# Designing a nanobody against DinB

The target is the damage-inducible protein DinB, or possibly one domain of it. Its site spans helices and neighbouring loops, mixing hydrophobic side chains with charged and polar ones.

Target sequence: MLKLFQYNWQVRDEWFTLCEDMPDEELLKKRVGGFGSILHTLFHIVDVEYMWILGLRGEPVPEEPLFEEYASLQKVKNLSAQYHEKVKPFVTSWTNEMDSRKLSETDFNEEPISSRDAPIRRRVIECTHGEIIRHVIVHEIHHIGQLSIWAREIGKEPVSANLRGRGLFDN

Starting nanobody: QLQLVESGGGLVQAGGSMRLSCAASRNIEDYLVGWHRQAPGKQRELVAKILFGSTNYADSVKGRFTISRDNTKNTVYLQMNSLKVEDTAVYYCAAKYLATQQIYWGQGTQVTVSS

This is the structural model for those sequences.
């Protein structure tokens, strides 16, 4: 689990570096897919990671950052670095026993959303922390794939998606 | 704080259709989102919910109402078809962040179904 987060963090930093070599116009240009632009998609990746990690830490969801307030590469990079101060220690300290922790079994604390309201099922609210933390991993990978398509469209060589050779499994 | 704003309510004849929108102030793709309603003199009830790609409905609206999501617009919809006078209520959007169990509510939009 930690190794895949480390992969994501390396790849993200390399995308930030590649974006420094792009005009601001290209970073903000509306495109099909993802969150509509390169920069907005990077912001979304950073935001989603933090929000889930805060939730897994048991912390309240903070005031919502709006993309429009962070619509520059430097602001998104700064936000990523700021959030990483909480994300990295938590991910590094993750144990297998934490995987089985459950979320609340009630939908909106307004019973009766019950089994009698089929097809509304308890399973919708019985996600585990292990599922959530892995969702964070794959969510970023999914969105990074979209950035590769857009980089090629503007004539840039995308960041490599290869996990091998990144030094993450060296002793 | 997450803000939710409902729109699209109003007056409609029985048998008609109406689409409600719930616009969120930020991305809500990782939230459990539900449409609730409260008729005069009645308790608030969950009508429909969506989590990721899974949707569920109260029996009273199954087959008539459809909940859907557009994450690029931070918006969840409730398409209401074959409306009945009994569907007259204030409709509320709610979103729950699963990891923290924090719940956010909109202000509501009135739907009135006339015979």

Structures and binding effects alike are computed rather than measured, and may be mistaken. Numbering runs sequentially along each chain, not by an antibody scheme.

Initially, the nanobody's binding loops CDR1 and CDR3 meet target Met51 and Trp52, while CDR2 reaches target Asp107 and Val124. Several binder residues surround target Phe108. Each round makes substitutions in the running best, beginning with this nanobody.

## Round 1

Would skipping alanine 99 to glutamate with isoleucine 103 to leucine mean missing a better binder?

No, predicted binding falls sharply, and both are dropped. Binder Ala99 lies against target Trp52 and Gly55, and binder Ile103 against target Phe108. A long, charged side chain may fit poorly at 99, but the variant has no reliable pose to confirm this.

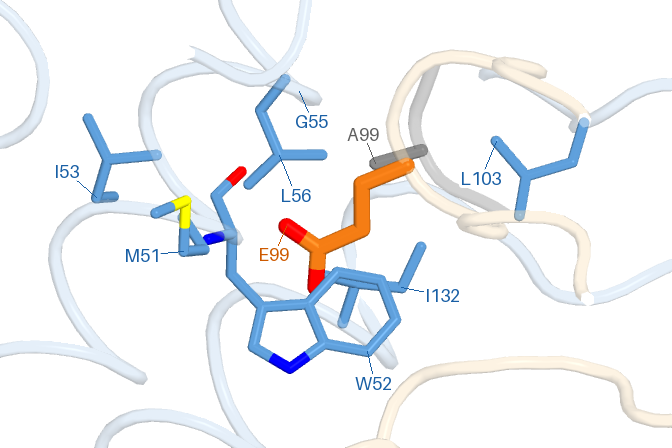
Alanine 99 to glutamate, laid onto the earlier pose, with the old side chain gray, the new one orange and target residues, including Trp52 and Gly55, blue. Here and below, any dashes link polar atoms that lie close in one sampled model; only those that persist from model to model count as bonds in the text.

## Round 2

Can I change aspartate 30 to threonine without losing binding?

Yes, predicted binding holds steady. Threonine loses aspartate's hydrogen bond to target Trp52 but touches both it and Met51. As the pose shifts, binder Phe52 gains packing while binder Tyr97 loses hydrogen bonds. These changes may cancel, and the starting design stays.

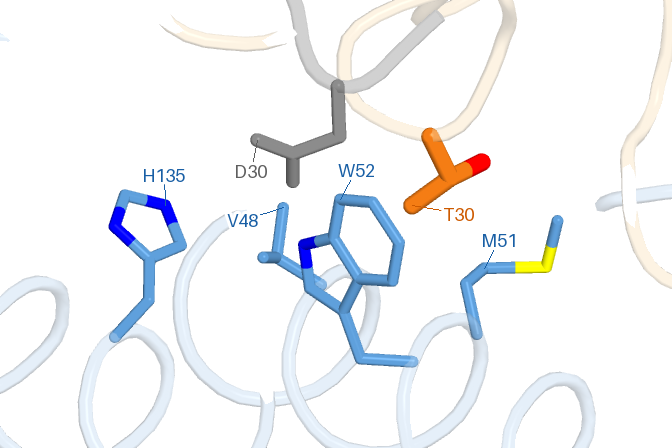
Aspartate 30 to threonine beside target Met51 and Trp52.

## Round 3

What is the likely effect of arginine 26 to tyrosine with tyrosine 57 to phenylalanine?

A loss in predicted binding, so neither is kept. Binder Arg26 forms a salt bridge with target Asp47, which neutral tyrosine cannot replace, whereas binder Tyr57 has no stable contact. That suggests position 26 is responsible, though the variant's placement is uncertain.

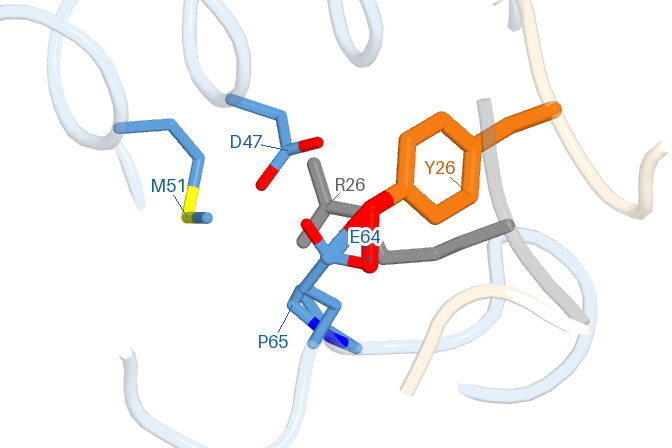
Arginine 26 to tyrosine near target Asp47, Met51 and Glu64.

## Round 4

Following isoleucine 103 to valine and tyrosine 104 to proline, how does the binder compare with the running best?

It is predicted to bind worse and is discarded. Valine shortens a side chain resting on target Phe108. Binder Tyr104 only grazes target Val61, but proline could distort the backbone there. No dependable pose separates these explanations.

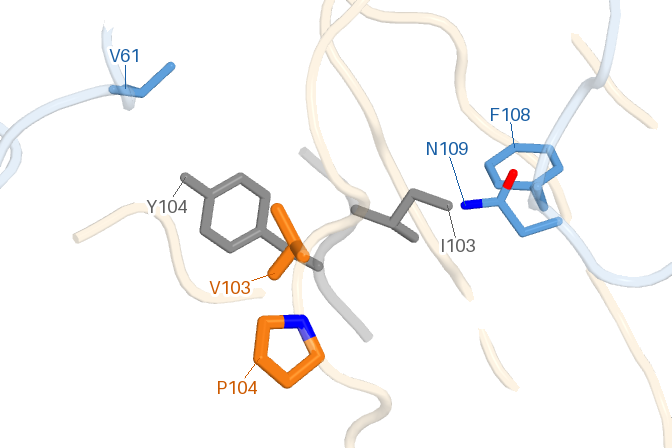
Isoleucine 103 to valine and tyrosine 104 to proline, laid onto the earlier pose near target Val61 and Phe108.

## Round 5

Is glutamate 29 to alanine with leucine 98 to phenylalanine likely to gain or lose affinity?

It is expected to lose affinity, and neither carries forward. Alanine cannot make binder Glu29's hydrogen bond to target His44, while phenylalanine reshapes a contact with target Trp52 and Leu103. The variant cannot be placed confidently, and either substitution could contribute.

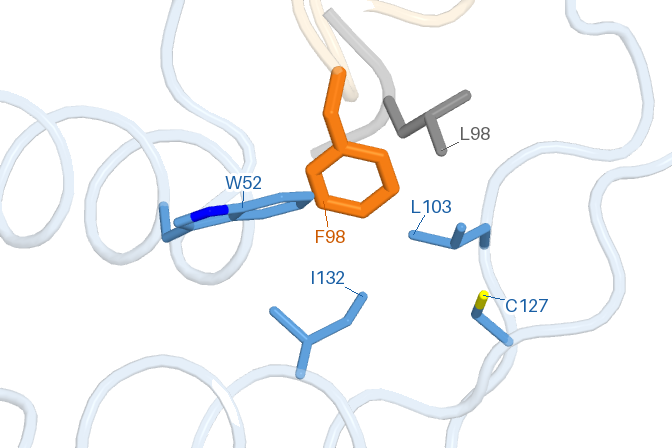
Leucine 98 to phenylalanine among target Trp52, Leu103 and Ile132.

## Round 6

Would leaving out alanine 58 to leucine with isoleucine 103 to tyrosine mean missing a better binder?

No, leave them out, since predicted binding declines. Binder Ala58 has no lasting target contact, while tyrosine at 103 might crowd target Phe108. Without a trustworthy pose, that remains conjecture.

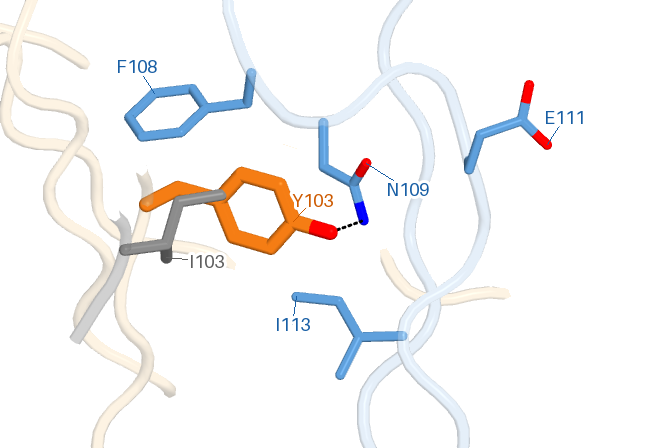
Isoleucine 103 to tyrosine beside target Phe108 and Asn109.

## Round 7

Can I order glutamate 29 to aspartate with alanine 99 to lysine without worrying about binding?

No, predicted binding drops steeply, so the starting design remains. Aspartate may be too short to reach target His44, and lysine too large for alanine's place against target Trp52 and Gly55. Both ideas rest on the old contacts, because the new pose is unresolved.

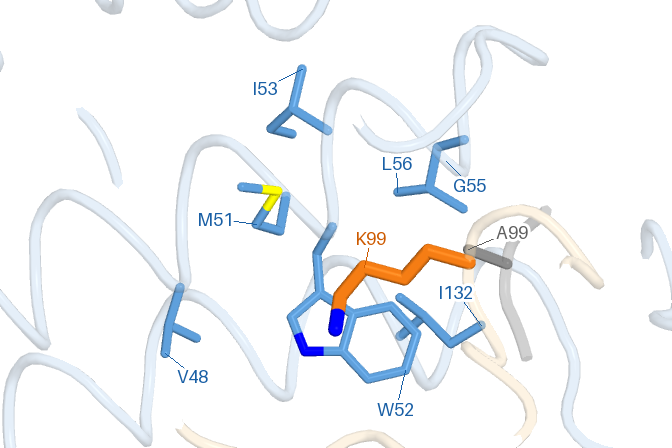
Alanine 99 to lysine, laid onto the earlier pose near target Trp52 and Gly55.

## Round 8

What is the likely effect of aspartate 30 to threonine with leucine 98 to tryptophan?

A gain in predicted binding, and the pair enters the running best. Binder Trp98 keeps leucine's contacts with target Trp52 and Leu103 and adds target Gly55, Leu56 and Ile132. Binder Thr30 rests on target Trp52 in a shifted pose. Since threonine alone changes little, the gain probably comes from tryptophan's broad ring covering more of this hydrophobic patch.

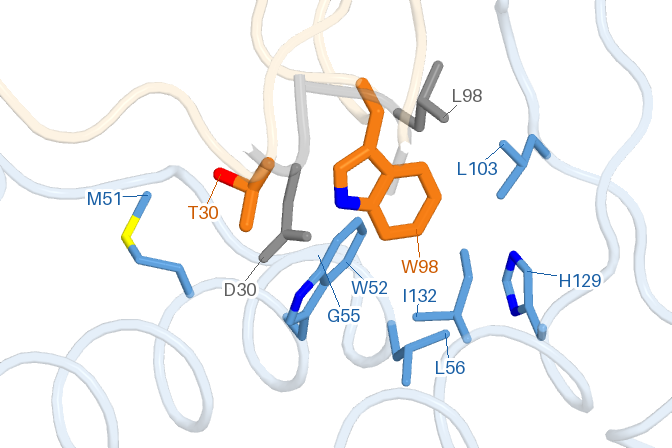
Leucine 98 to tryptophan and aspartate 30 to threonine, with target Trp52, Leu56, Leu103 and Ile132.

## Round 9

After threonine 30 to leucine and lysine 96 to tyrosine, how does binding compare with the running best?

It is predicted to be comparable, and neither is adopted. Binder Leu30 adds target Met51 to its Trp52 contact. Binder Tyr96 stays on target Phe108 and gains a hydrogen bond to the target's Ser104 backbone. However, the pose moves and binder Glu29 loses a hydrogen bond to target His139, perhaps offsetting the additions.

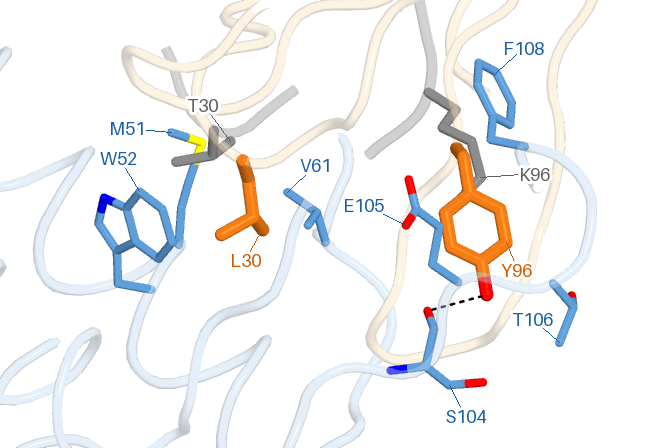
Lysine 96 to tyrosine and threonine 30 to leucine, with target Met51, Trp52, Ser104 and Phe108.

## Round 10

Is asparagine 56 to leucine likely to gain or lose affinity?

It is predicted to gain affinity and is kept. Binder Asn56 only brushes the target loop around Arg123, whereas leucine settles against target Arg123, Val124 and Ile125. This lone substitution earns the credit, probably because a nonpolar side chain suits valine, isoleucine and arginine's hydrocarbon stem.

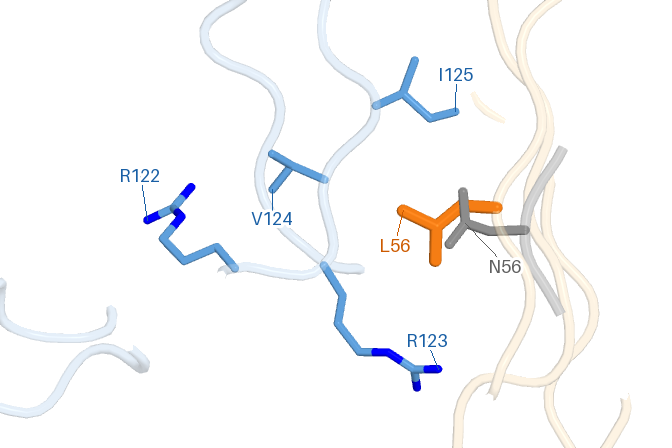
Asparagine 56 to leucine beside target Arg123, Val124 and Ile125.

## Round 11

Would passing over glutamate 29 to leucine with glycine 34 to isoleucine mean missing a better binder?

No, predicted binding is far weaker, and both are rejected. Binder Glu29 hydrogen-bonds to target His44 and His139, which leucine cannot do. Binder Ile34 finds no stable contact, and binder Ala94 loses its packing with target Phe108. Every replacement of Glu29 so far accompanies a loss, suggesting its carboxylate and reach matter, although none is tested alone.

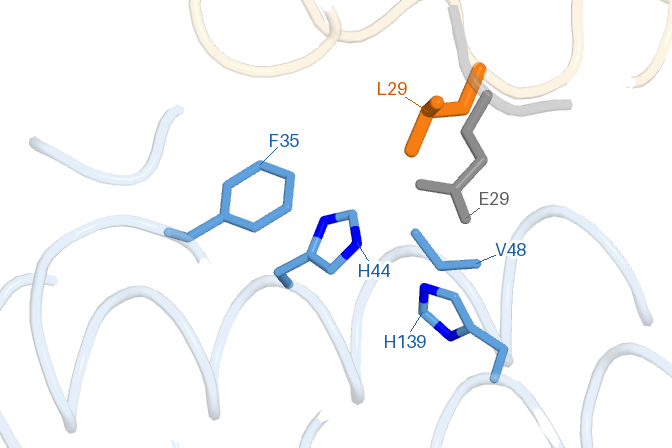
Glutamate 29 to leucine near target His44, Val48 and His139.

## Round 12

Can I change valine 33 to methionine and phenylalanine 52 to leucine without losing binding?

Yes, predicted binding improves, and both carry forward. Binder position 33 skims target Phe108 before and after. Binder Leu52 retains target Trp52 and His135 but gives up Cys127, Glu131 and Ile132. The contacts do not explain this gain, and neither substitution can claim it alone.

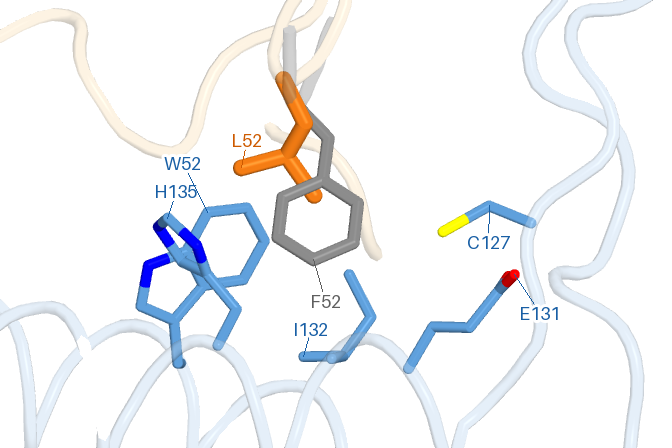
Phenylalanine 52 to leucine beside target Trp52, Ile132 and His135.

## Round 13

What is the likely effect of alanine 99 to serine?

No real change in predicted binding, so alanine stays. Both residues sit against target Gly55. Set beside the losses involving glutamate and lysine, this suggests that the position tolerates a hydroxyl provided the side chain remains small and uncharged.

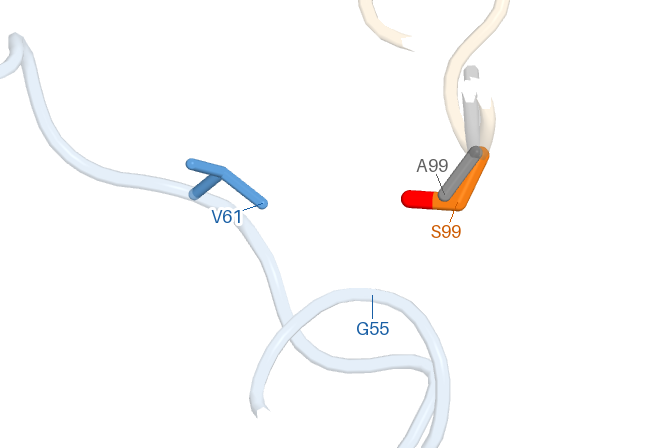
Alanine 99 to serine near target Gly55 and Val61.

## Round 14

Following threonine 30 to tyrosine and serine 54 to glycine, how does the binder compare with the running best?

Its modelled binding is similar, and the running best stands. Binder Tyr30 adds a hydrogen bond to target Asp47 and packing with target Val48 and Glu64, while binder position 54 still only grazes target Ile125. Losses elsewhere, including binder Asn27's hydrogen bond to target His44, may balance the gains.

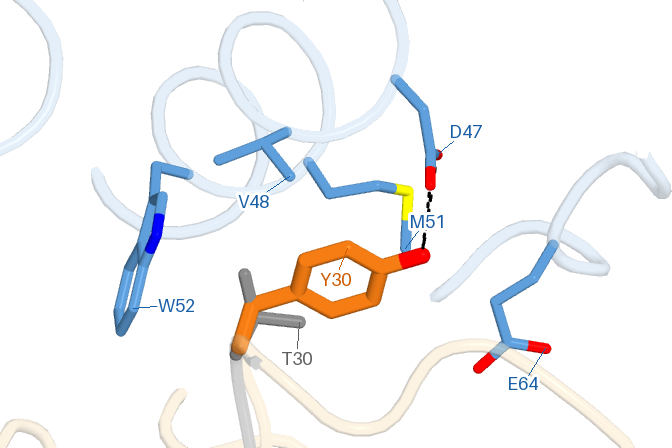
Threonine 30 to tyrosine among target Asp47, Met51, Trp52 and Glu64.

## Round 15

Is isoleucine 50 to valine with isoleucine 103 to aspartate likely to gain or lose affinity?

Likely neither, as computed affinity holds, and both isoleucines stay. Binder position 50 remains marginal to target Ile125. Binder Asp103 keeps contact with target Phe108 and Asn109 and hydrogen-bonds to the latter's backbone, which may compensate for a less hydrophobic side chain.

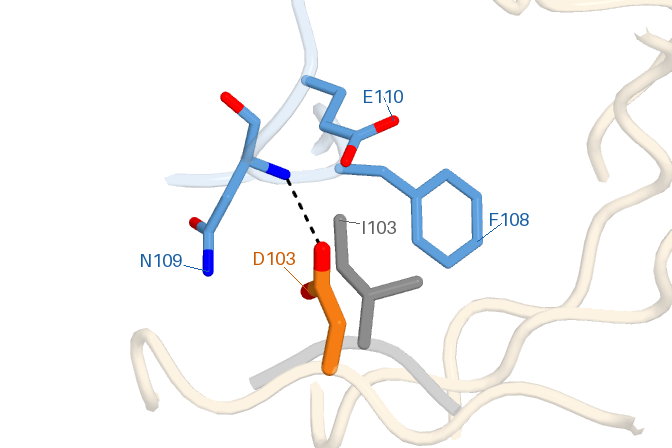
Isoleucine 103 to aspartate beside target Phe108 and Asn109.

## Round 16

Would omitting threonine 30 to phenylalanine with threonine 100 to asparagine mean missing a better binder?

No, omit them, as predicted binding weakens. Binder Phe30 reaches target Val48 but lacks the hydroxyl that tyrosine can offer target Asp47. Binder Asn27 again loses its bond to target His44, perhaps now without compensation. Binder Asn100 also gives up a faint contact with target Val61, so the cause is not isolated.

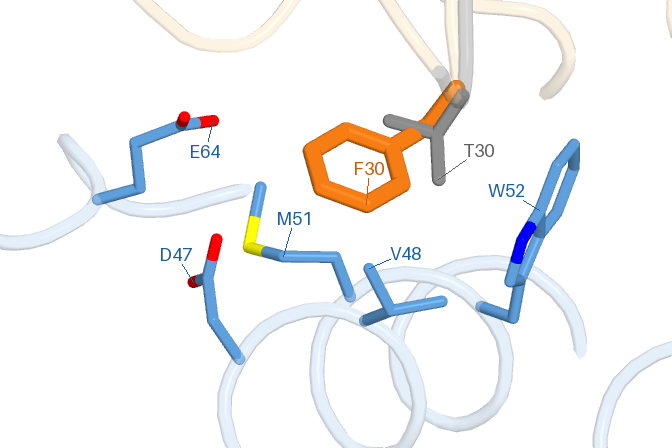
Threonine 30 to phenylalanine near target Asp47, Val48, Met51 and Trp52.

## Round 17

Can I order serine 54 to leucine with tyrosine 97 to phenylalanine without worrying about binding?

Yes, binding is expected to improve, and both are kept. Binder Leu54 turns serine's glancing contact into packing against target Ile125 and Cys127. Binder Phe97 loses a hydrogen bond to the target's Met51 backbone but still lies against target Met51 and Val61, adding Gly55. Better nonpolar packing at either position could explain the gain.

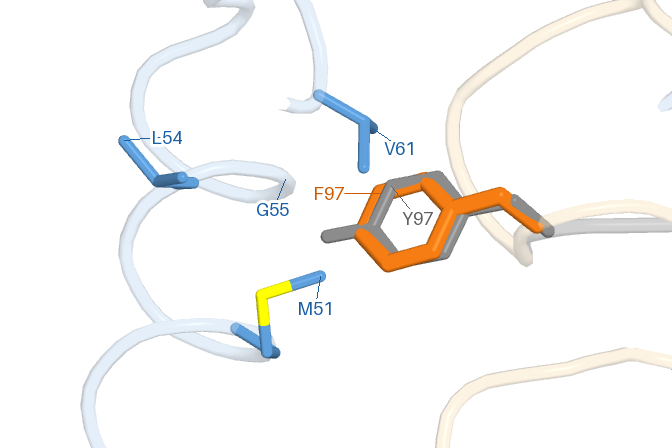
Tyrosine 97 to phenylalanine beside target Met51, Gly55 and Val61.

## What DinB wants from a binder

The overall best design comes from round 17 and is predicted to bind far better than the start, with a confidently modelled interface. It carries Thr30, Met33, Leu52, Leu54, Leu56, Phe97 and Trp98.

Final nanobody: QLQLVESGGGLVQAGGSMRLSCAASRNIETYLMGWHRQAPGKQRELVAKILLGLTLYADSVKGRFTISRDNTKNTVYLQMNSLKVEDTAVYYCAAKFWATQQIYWGQGTQVTVSS

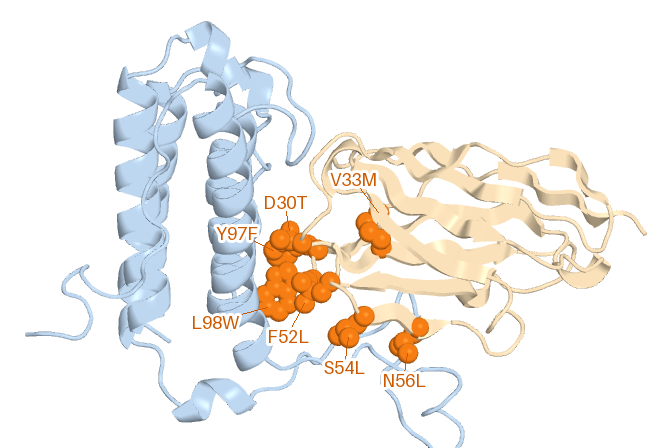
The final complex, with the target pale blue, the binder pale orange and side chains that differ from the start as orange spheres.

The predictions favor hydrophobic coverage of two patches. In CDR3, binder Phe97 and Trp98 spread aromatic rings over the surface around target Met51, Trp52 and Gly55. In CDR2, binder Leu54 and Leu56 cover the target loop from Arg123 to Cys127. The evidence is clearest for binder Leu56 and Trp98.

They also favor keeping binder Glu29 against target His44 and His139, binder Lys49 against target Asp107, and binder Arg26 near an acidic partner, target Glu63 in the final model. Binder Leu32, His36, Ala94, Lys96 and Ile103 enclose target Phe108.

On the less certain evidence of paired substitutions, the predictions argue against replacing binder Glu29 or putting a long, charged residue at 99, where alanine or serine fits. Extra bulk at binder position 30 brings more contacts but no predicted benefit.